# Antibody Fv variants against acyl carrier protein

The target was acyl carrier protein from Bacillota.

Target sequence: MTTFERVKNIIVDSLSCDADQVTLEANLKEDLDADSLEAVELIMAIEDEFGIEIPDEVSTTISTVQQIVDYIDQNA

Starting Fv, numbered sequentially along each chain: VH: QVQLVQSGGGVVQPRRSLRLSCAASGFSSRNGPMHWVRQAPGKGLEWVAVIRSDGSEKYYADSVKGRFTVSRDNSKNTLYLQMNSLRAEDTSVYYCARAVVFLGKGPKRELIPVTWGQGTLVTVSS VL: QPVLTQPPSASGSPGQRVTISCSGSSSNIGSNGVNWYQQLPGTAPKLLIYSDDERRSGVPDRFSGSKSGTSASLAISGLQSEDEAVYYCAAAEGSNIYVVVFGGGTKLTVL

Structure prediction before any mutation:
Amino acid sequence: MTTFERVKNIIVDSLSCDADQVTLEANLKEDLDADSLEAVELIMAIEDEFGIEIPDEVSTTISTVQQIVDYIDQNA
Amino acid sequence: QVQLVQSGGGVVQPRRSLRLSCAASGFSSRNGPMHWVRQAPGKGLEWVAVIRSDGSEKYYADSVKGRFTVSRDNSKNTLYLQMNSLRAEDTSVYYCARAVVFLGKGPKRELIPVTWGQGTLVTVSS
Amino acid sequence: QPVLTQPPSASGSPGQRVTISCSGSSSNIGSNGVNWYQQLPGTAPKLLIYSDDERRSGVPDRFSGSKSGTSASLAISGLQSEDEAVYYCAAAEGSNIYVVVFGGGTKLTVL
Repeated sequence: MTTFERVKNIIVDSLSCDADQVTLEANLKEDLDADSLEAVELIMAIEDEFGIEIPDEVSTTISTVQQIVDYIDQNA
Repeated sequence: QVQLVQSGGGVVQPRRSLRLSCAASGFSSRNGPMHWVRQAPGKGLEWVAVIRSDGSEKYYADSVKGRFTVSRDNSKNTLYLQMNSLRAEDTSVYYCARAVVFLGKGPKRELIPVTWGQGTLVTVSS
Repeated sequence: QPVLTQPPSASGSPGQRVTISCSGSSSNIGSNGVNWYQQLPGTAPKLLIYSDDERRSGVPDRFSGSKSGTSASLAISGLQSEDEAVYYCAAAEGSNIYVVVFGGGTKLTVL
């Protein structure tokens, strides 16, 4: 599975949203209706799945699915 | 989503022991501090214990210190509560809860119990 | 004894606004975020509000939280019959974010 496909599966599970809504351009809060706490939970799930650490200063700047995928591709 | 499934409850005599289990599944099931919270019949919620996600720190309510031990096995994604020297006043529904560490509005982090198990009844009766 | 003080009961008619207070101290509510939980009969608590006033996803916007000093409040506008539940406030105690204290709970009746 691609990085995007793995991230998408986590987002669908974490946010209980439609898979069709999860595009690379999607904004976690504005398009996928994540609250601030759900965004933190999603970052935790990403860290666990990919075996990486996402520092707080990076996680607070992440707003789109593309930014998650880019971070993983650069650090995993 | 993280799901918590509890087991290990039942009826037990005073001064006996019982171990509760709380199995976590789903993404990030290894991450996050875990709590035990109990509720006596007809009463409110009482915090019992917490364990850090890596197991390194544990804290207990005064009412259970020295008698209860919280532990976790992250290879099994399972939280435990070992309850020794049980008393009638320990009769409660016991909930496990998984917390999220949230940055909050100020400089201080907040630890927020978010996901709760279904609860398990422990009855301490002669 | 619960560390945070809530009224034991509250009531309102459908469509009305009700508030539930939660009184603590400088070491809990005054220094830490306040969370609110709804507990329906026979079920586990459900997080409604966190960090004083942040609403959990999926919670109707007629639920709101606020804090002033060492007191917090949960407001429910447009009251509905399904809002009948017990509501708990919670906060960390002291500088240790791992130690949690709860209010005694407020049983809300919809008349």

All structures and outcomes below were computed with a structural model and, although plausible, have not been verified by measurement.

## 1. Light Y50H

The framework mutation light Y50H outperformed the starting design in silico and became the parent. Like tyrosine, histidine packed against target Leu37, but it hydrogen-bonded to target Ser36 instead of the Leu37 backbone. Light Glu54 also gained a bond to Ser36, while light Arg56 lost its salt bridge to target Glu41. The smaller ring may have fitted this polar edge better.

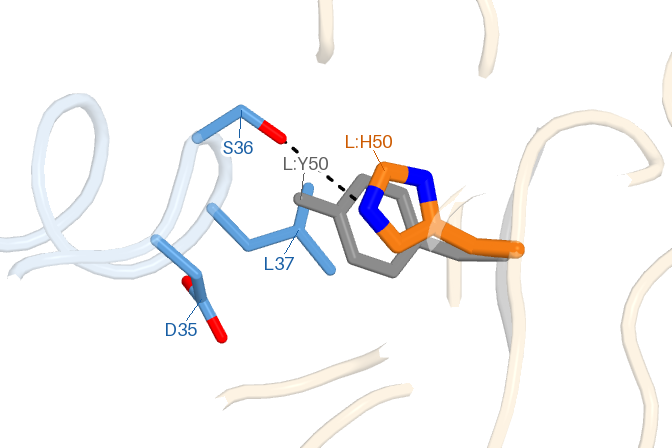
Light Y50H beside target Asp35, Ser36 and Leu37, with the old side chain gray, the new one orange and target residues blue. Only one of the repeated predictions is pictured each time, with dashes for its possible hydrogen bonds; only those that persist from model to model count as bonds in the text.

## 2. Heavy R109Y + light R56N

The calculation strongly disfavored heavy R109Y + light R56N. In the parent, heavy Arg109 (CDR-H3) formed a salt bridge with target Asp56, and light Arg56 (CDR-L2) formed one with target Asp35 while packing on Leu37. The candidate could not be placed reliably, plausibly because two charge pairs were removed together.

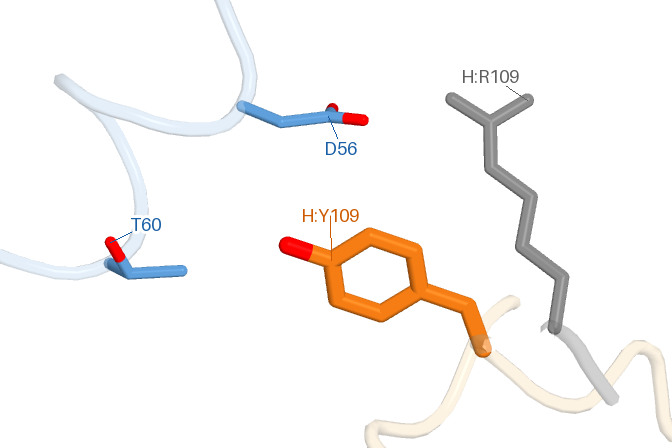
Heavy R109Y near target Asp56 and Thr60, with the variant overlaid on the parent's pose.

## 3. Light I97M

Light I97M was computed to be favorable and was carried forward. Neither isoleucine nor methionine at this CDR-L3 position touched the target consistently, so the contacts did not explain the gain.

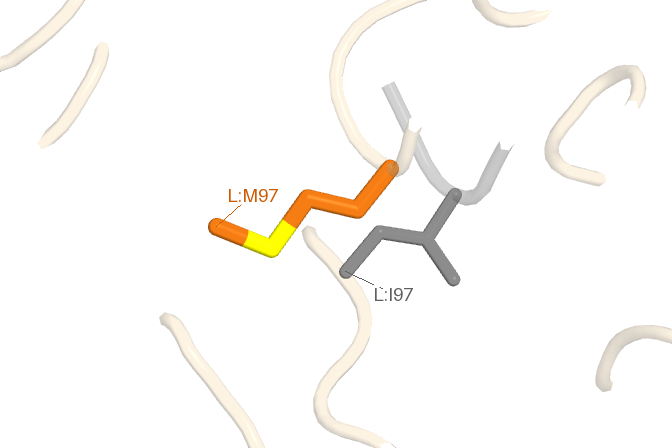
Light I97M, with no target residue close enough to draw.

## 4. Heavy F102H

Predicted affinity decreased with heavy F102H. In CDR-H3, phenylalanine had packed against target Ser36, Leu37 and Val40. Histidine added a hydrogen bond to Ser36 but lost Val40, suggesting that nonpolar coverage was worth more here than a polar bond.

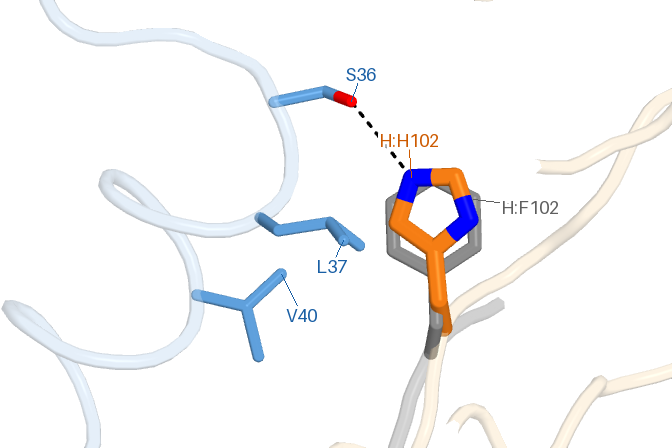
Heavy F102H beside target Ser36, Leu37 and Val40.

## 5. Heavy G32L + light R56K

Heavy G32L + light R56K underperformed the parent in silico. Leucine in CDR-H1 packed against target Met44, which glycine had only grazed, but neighboring heavy Asn31 lost its bond to the Met44 backbone. Lysine retained the salt bridge to target Asp35 and left Leu37. Either change could have contributed.

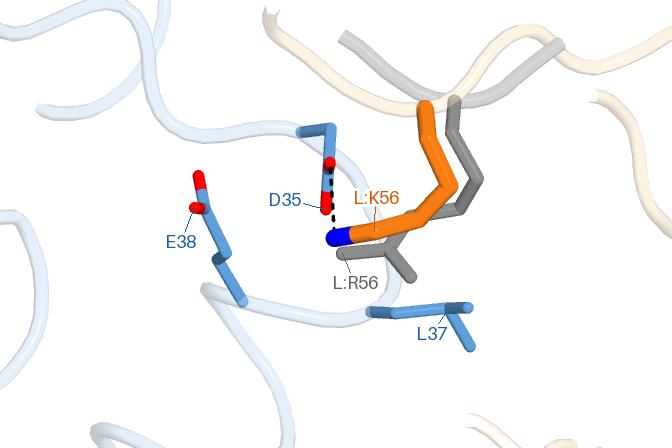
Light R56K beside target Asp35, Leu37 and Glu38.

## 6. Heavy L103K + light R56K

Heavy L103K + light R56K was computed to be highly unfavorable. Heavy Leu103 (CDR-H3) had rested against target Asp56, and light Arg56 against target Asp35 and Leu37. Although a lysine might have paired with either aspartate, no dependable binding geometry emerged.

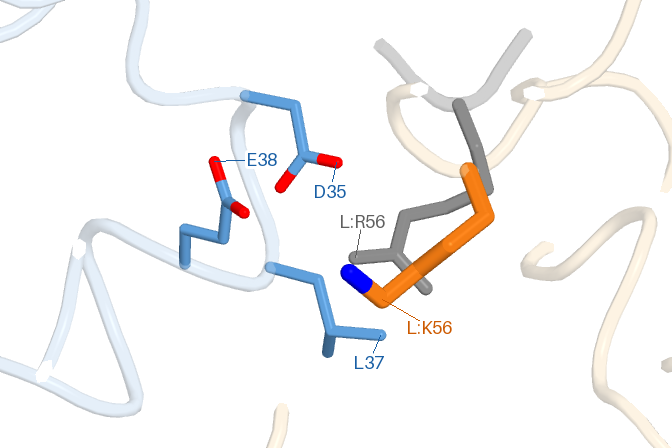
Light R56K near target Asp35, Leu37 and Glu38.

## 7. Heavy G26A + N31D

Predicted affinity fell sharply with heavy G26A + N31D, both in CDR-H1. Asp31 lacked asparagine's hydrogen bond to the target Met44 backbone, and the binder shifted, with heavy Phe27 leaving target Ile10 and Asp13. Position 26 traded a glancing contact with target Asp13 for one with Asp48. The added carboxylate may have suited this acidic surface poorly, but neither mutation was tested alone.

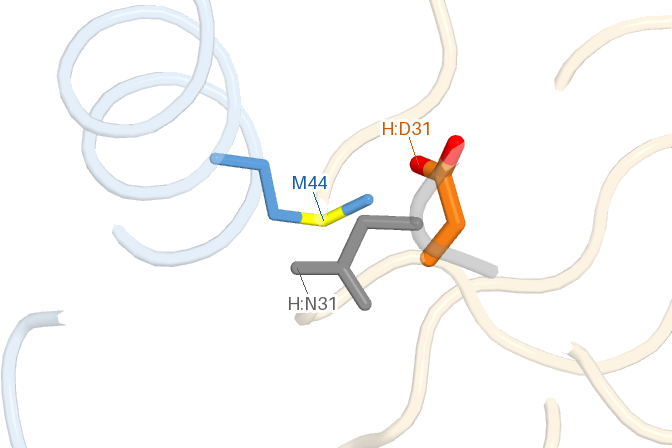
Heavy N31D near target Met44, with the parent overlaid on the new pose.

## 8. Light R56K

On its own, light R56K was disfavored by the calculation. Lysine still packed on target Leu37, but its salt bridge was to Glu41 rather than Asp35. The pose shifted, and heavy Gln1 lost contacts with target Asp13 and Ser14. Charge alone appeared insufficient, perhaps because arginine's broad guanidinium group held Asp35 and Leu37 together more effectively.

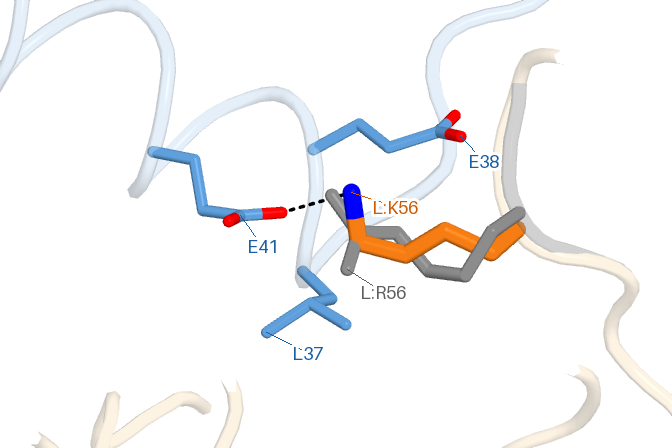
Light R56K near target Leu37, Glu38 and Glu41, with the parent overlaid on the new pose.

## 9. Light R56K + V100T

Light R56K + V100T also underperformed in silico. Lysine formed salt bridges with target Asp35 and Glu38 and packed on Leu37, but lacked arginine's packing against Asp35. Light position 100 (CDR-L3) had no persistent target contact before or after. The extra charge pair did not rescue the candidate.

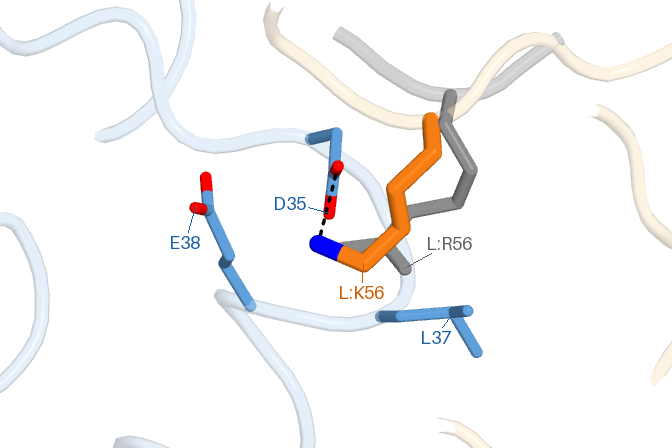
Light R56K beside target Asp35, Leu37 and Glu38.

## 10. Light V100T

Light V100T alone left predicted affinity essentially unchanged and was not retained. Neither of these similarly shaped residues engaged the target steadily, which pointed to R56K as the likely liability in candidate 9.

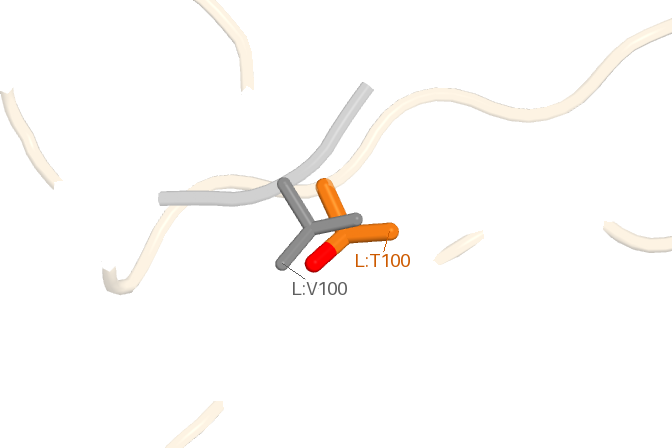
Light V100T, with no target residue close enough to draw.

## 11. Heavy R98Q

Heavy R98Q was computed to be unfavorable. At the base of CDR-H3, arginine had formed a salt bridge with target Glu41, whereas neutral glutamine merely brushed Met44. The binder moved, and heavy Gln1 lost contacts with target Asp13 and Ser14, suggesting that the charge pair had helped fix the pose.

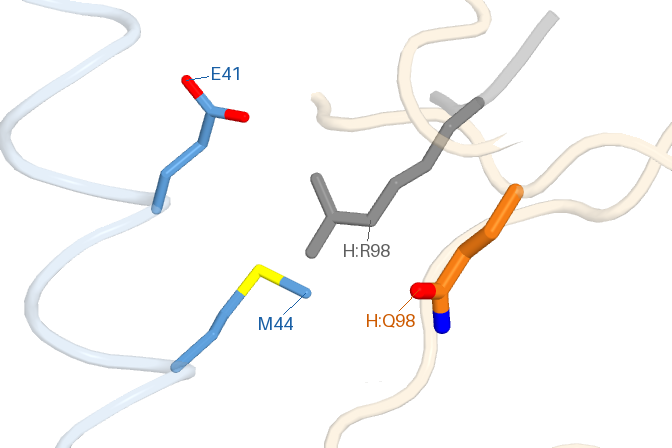
Heavy R98Q near target Glu41 and Met44.

## 12. Heavy R52S + L111A

The calculation favored heavy R52S + L111A, which became the new parent. Neither position, in CDR-H2 and CDR-H3 respectively, contacted the target consistently before or after, and heavy Ile112 lost its packing on target Leu37. The contacts did not account for the gain, nor could it be assigned to one mutation.

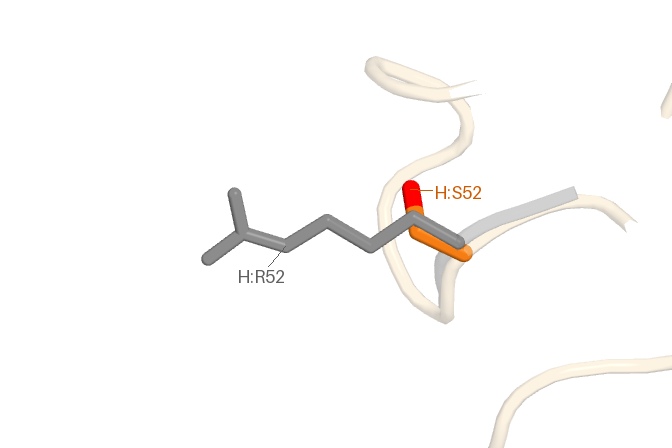
Heavy R52S, with no target residue close enough to draw.

## 13. Light R56E

Light R56E underperformed by a wide margin in silico. Arginine's contacts with target Asp35 and Leu37 gave way to a complex with no well-defined arrangement. Charge reversal probably turned attraction into repulsion near target Asp35 and Glu38.

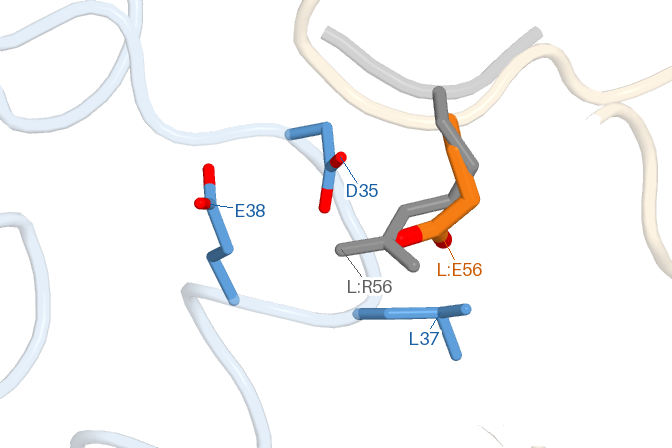
Light R56E near target Asp35, Leu37 and Glu38, with the variant overlaid on the parent's pose.

## 14. Heavy R30D

Heavy R30D was computed to be roughly neutral, and the parent was kept. In CDR-H1, a salt bridge to target Asp48 became a close approach of like charges, and heavy Arg109 lost its pairing with target Asp56. The contacts left this tolerance unexplained, but evidently not all salt bridges mattered equally.

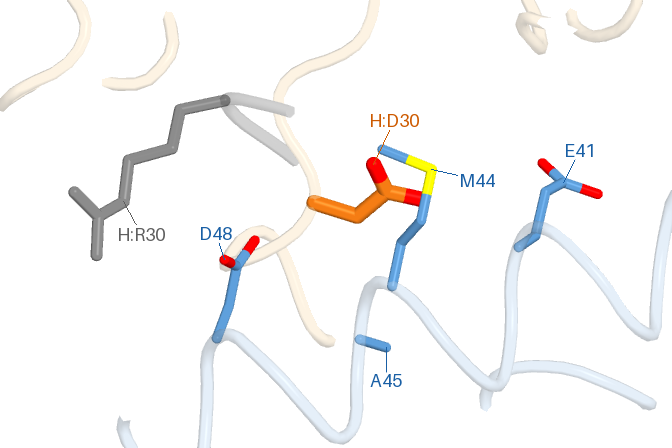
Heavy R30D near target Glu41, Met44, Ala45 and Asp48, with the parent overlaid on the new pose.

## 15. Light R56P

Predicted affinity decreased steeply with light R56P. Proline only grazed target Asp35 and Glu38, providing neither the salt bridge nor the Leu37 packing, and heavy Phe27 moved from target Ile10 and Asp13 to Asp48. Loss of arginine's reach and charge was the likely cause.

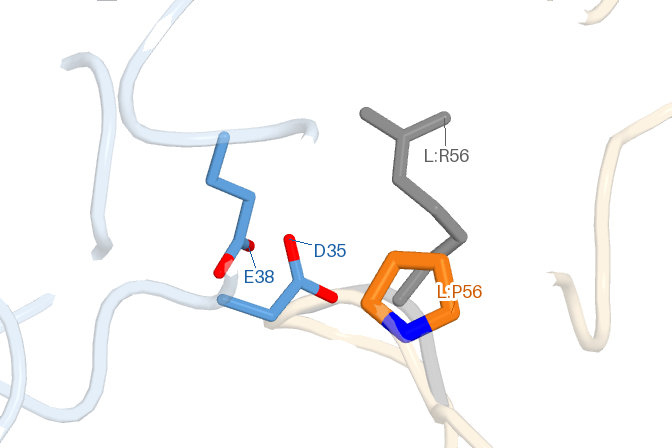
Light R56P near target Asp35 and Glu38, with the parent overlaid on the new pose.

## 16. Heavy N31V + light S57R

Predicted affinity increased with heavy N31V + light S57R, and both were carried forward. In CDR-L2, Arg57 kept serine's bonds to target Asp35 and the Asp33 backbone, adding a salt bridge to Glu38 and a bond to the Leu15 backbone. Heavy Val31 lost asparagine's contacts with target Met44, but heavy Ser29 packed there and heavy Arg30 took over the backbone bond. A long cation plausibly suited the acidic loop, although its contribution was not isolated.

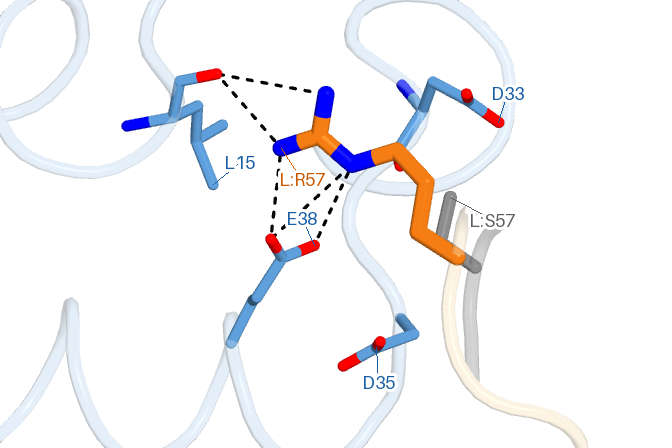
Light S57R beside target Leu15, Asp33, Asp35 and Glu38.

## 17. Heavy S28T + F102Q

Heavy S28T + F102Q was disfavored by the calculation. Threonine in CDR-H1 packed against target Asp13, which serine had scarcely reached. Glutamine hydrogen-bonded to target Ser36 and kept Leu37 but lost phenylalanine's contact with Val40. The resemblance to F102H suggested a similar cause, though S28T may have contributed.

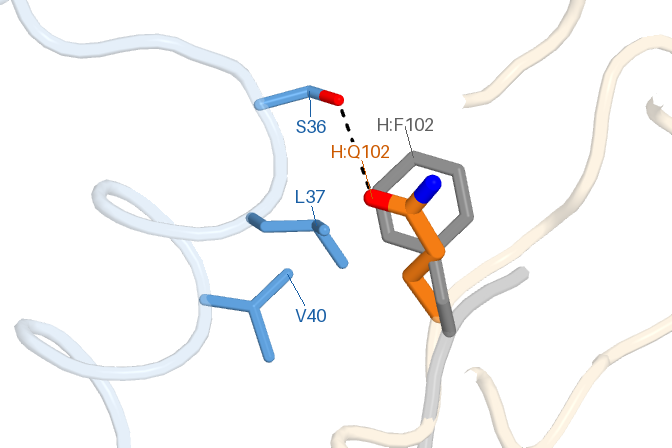
Heavy F102Q beside target Ser36, Leu37 and Val40.

## Resulting design and target preferences

Candidate 16 was the best overall, combining heavy N31V + R52S + L111A with light Y50H + I97M + S57R. It far outperformed the starting design in silico, and its interface was predicted with confidence.

Final sequence: VH: QVQLVQSGGGVVQPRRSLRLSCAASGFSSRVGPMHWVRQAPGKGLEWVAVISSDGSEKYYADSVKGRFTVSRDNSKNTLYLQMNSLRAEDTSVYYCARAVVFLGKGPKREAIPVTWGQGTLVTVSS VL: QPVLTQPPSASGSPGQRVTISCSGSSSNIGSNGVNWYQQLPGTAPKLLIHSDDERRRGVPDRFSGSKSGTSASLAISGLQSEDEAVYYCAAAEGSNMYVVVFGGGTKLTVL

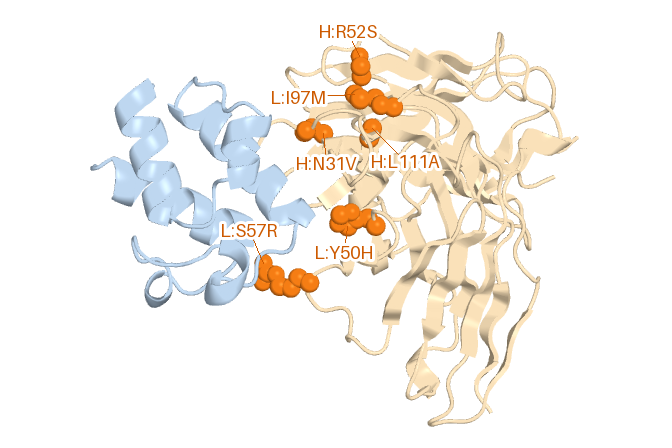
The final complex, with the target pale blue, the binder pale orange and side chains differing from the start as orange spheres.

The predictions favored nonpolar coverage of target Leu37 and Val40, supplied by heavy Val100 and Phe102, surrounded by arginines facing the target's carboxylates. Light Arg56 paired with target Asp35 and was preferred to every replacement tried, while heavy Arg98 paired with target Glu41. Histidine was favored over tyrosine at light position 50, beside target Ser36, and light Arg57, gained in a double mutation, reached target Asp33 and Glu38.

Heavy Ser29 and Arg30 covered target Met44, and heavy Arg30 and Arg109 added salt bridges to target Asp48 and Asp56, although those two pairs appeared less critical. Some gains arose at positions without target contacts and remained unexplained. The calculations argued against polar residues at heavy position 102, neutralizing heavy Arg98, and replacing light Arg56, even with lysine and especially with glutamate or proline.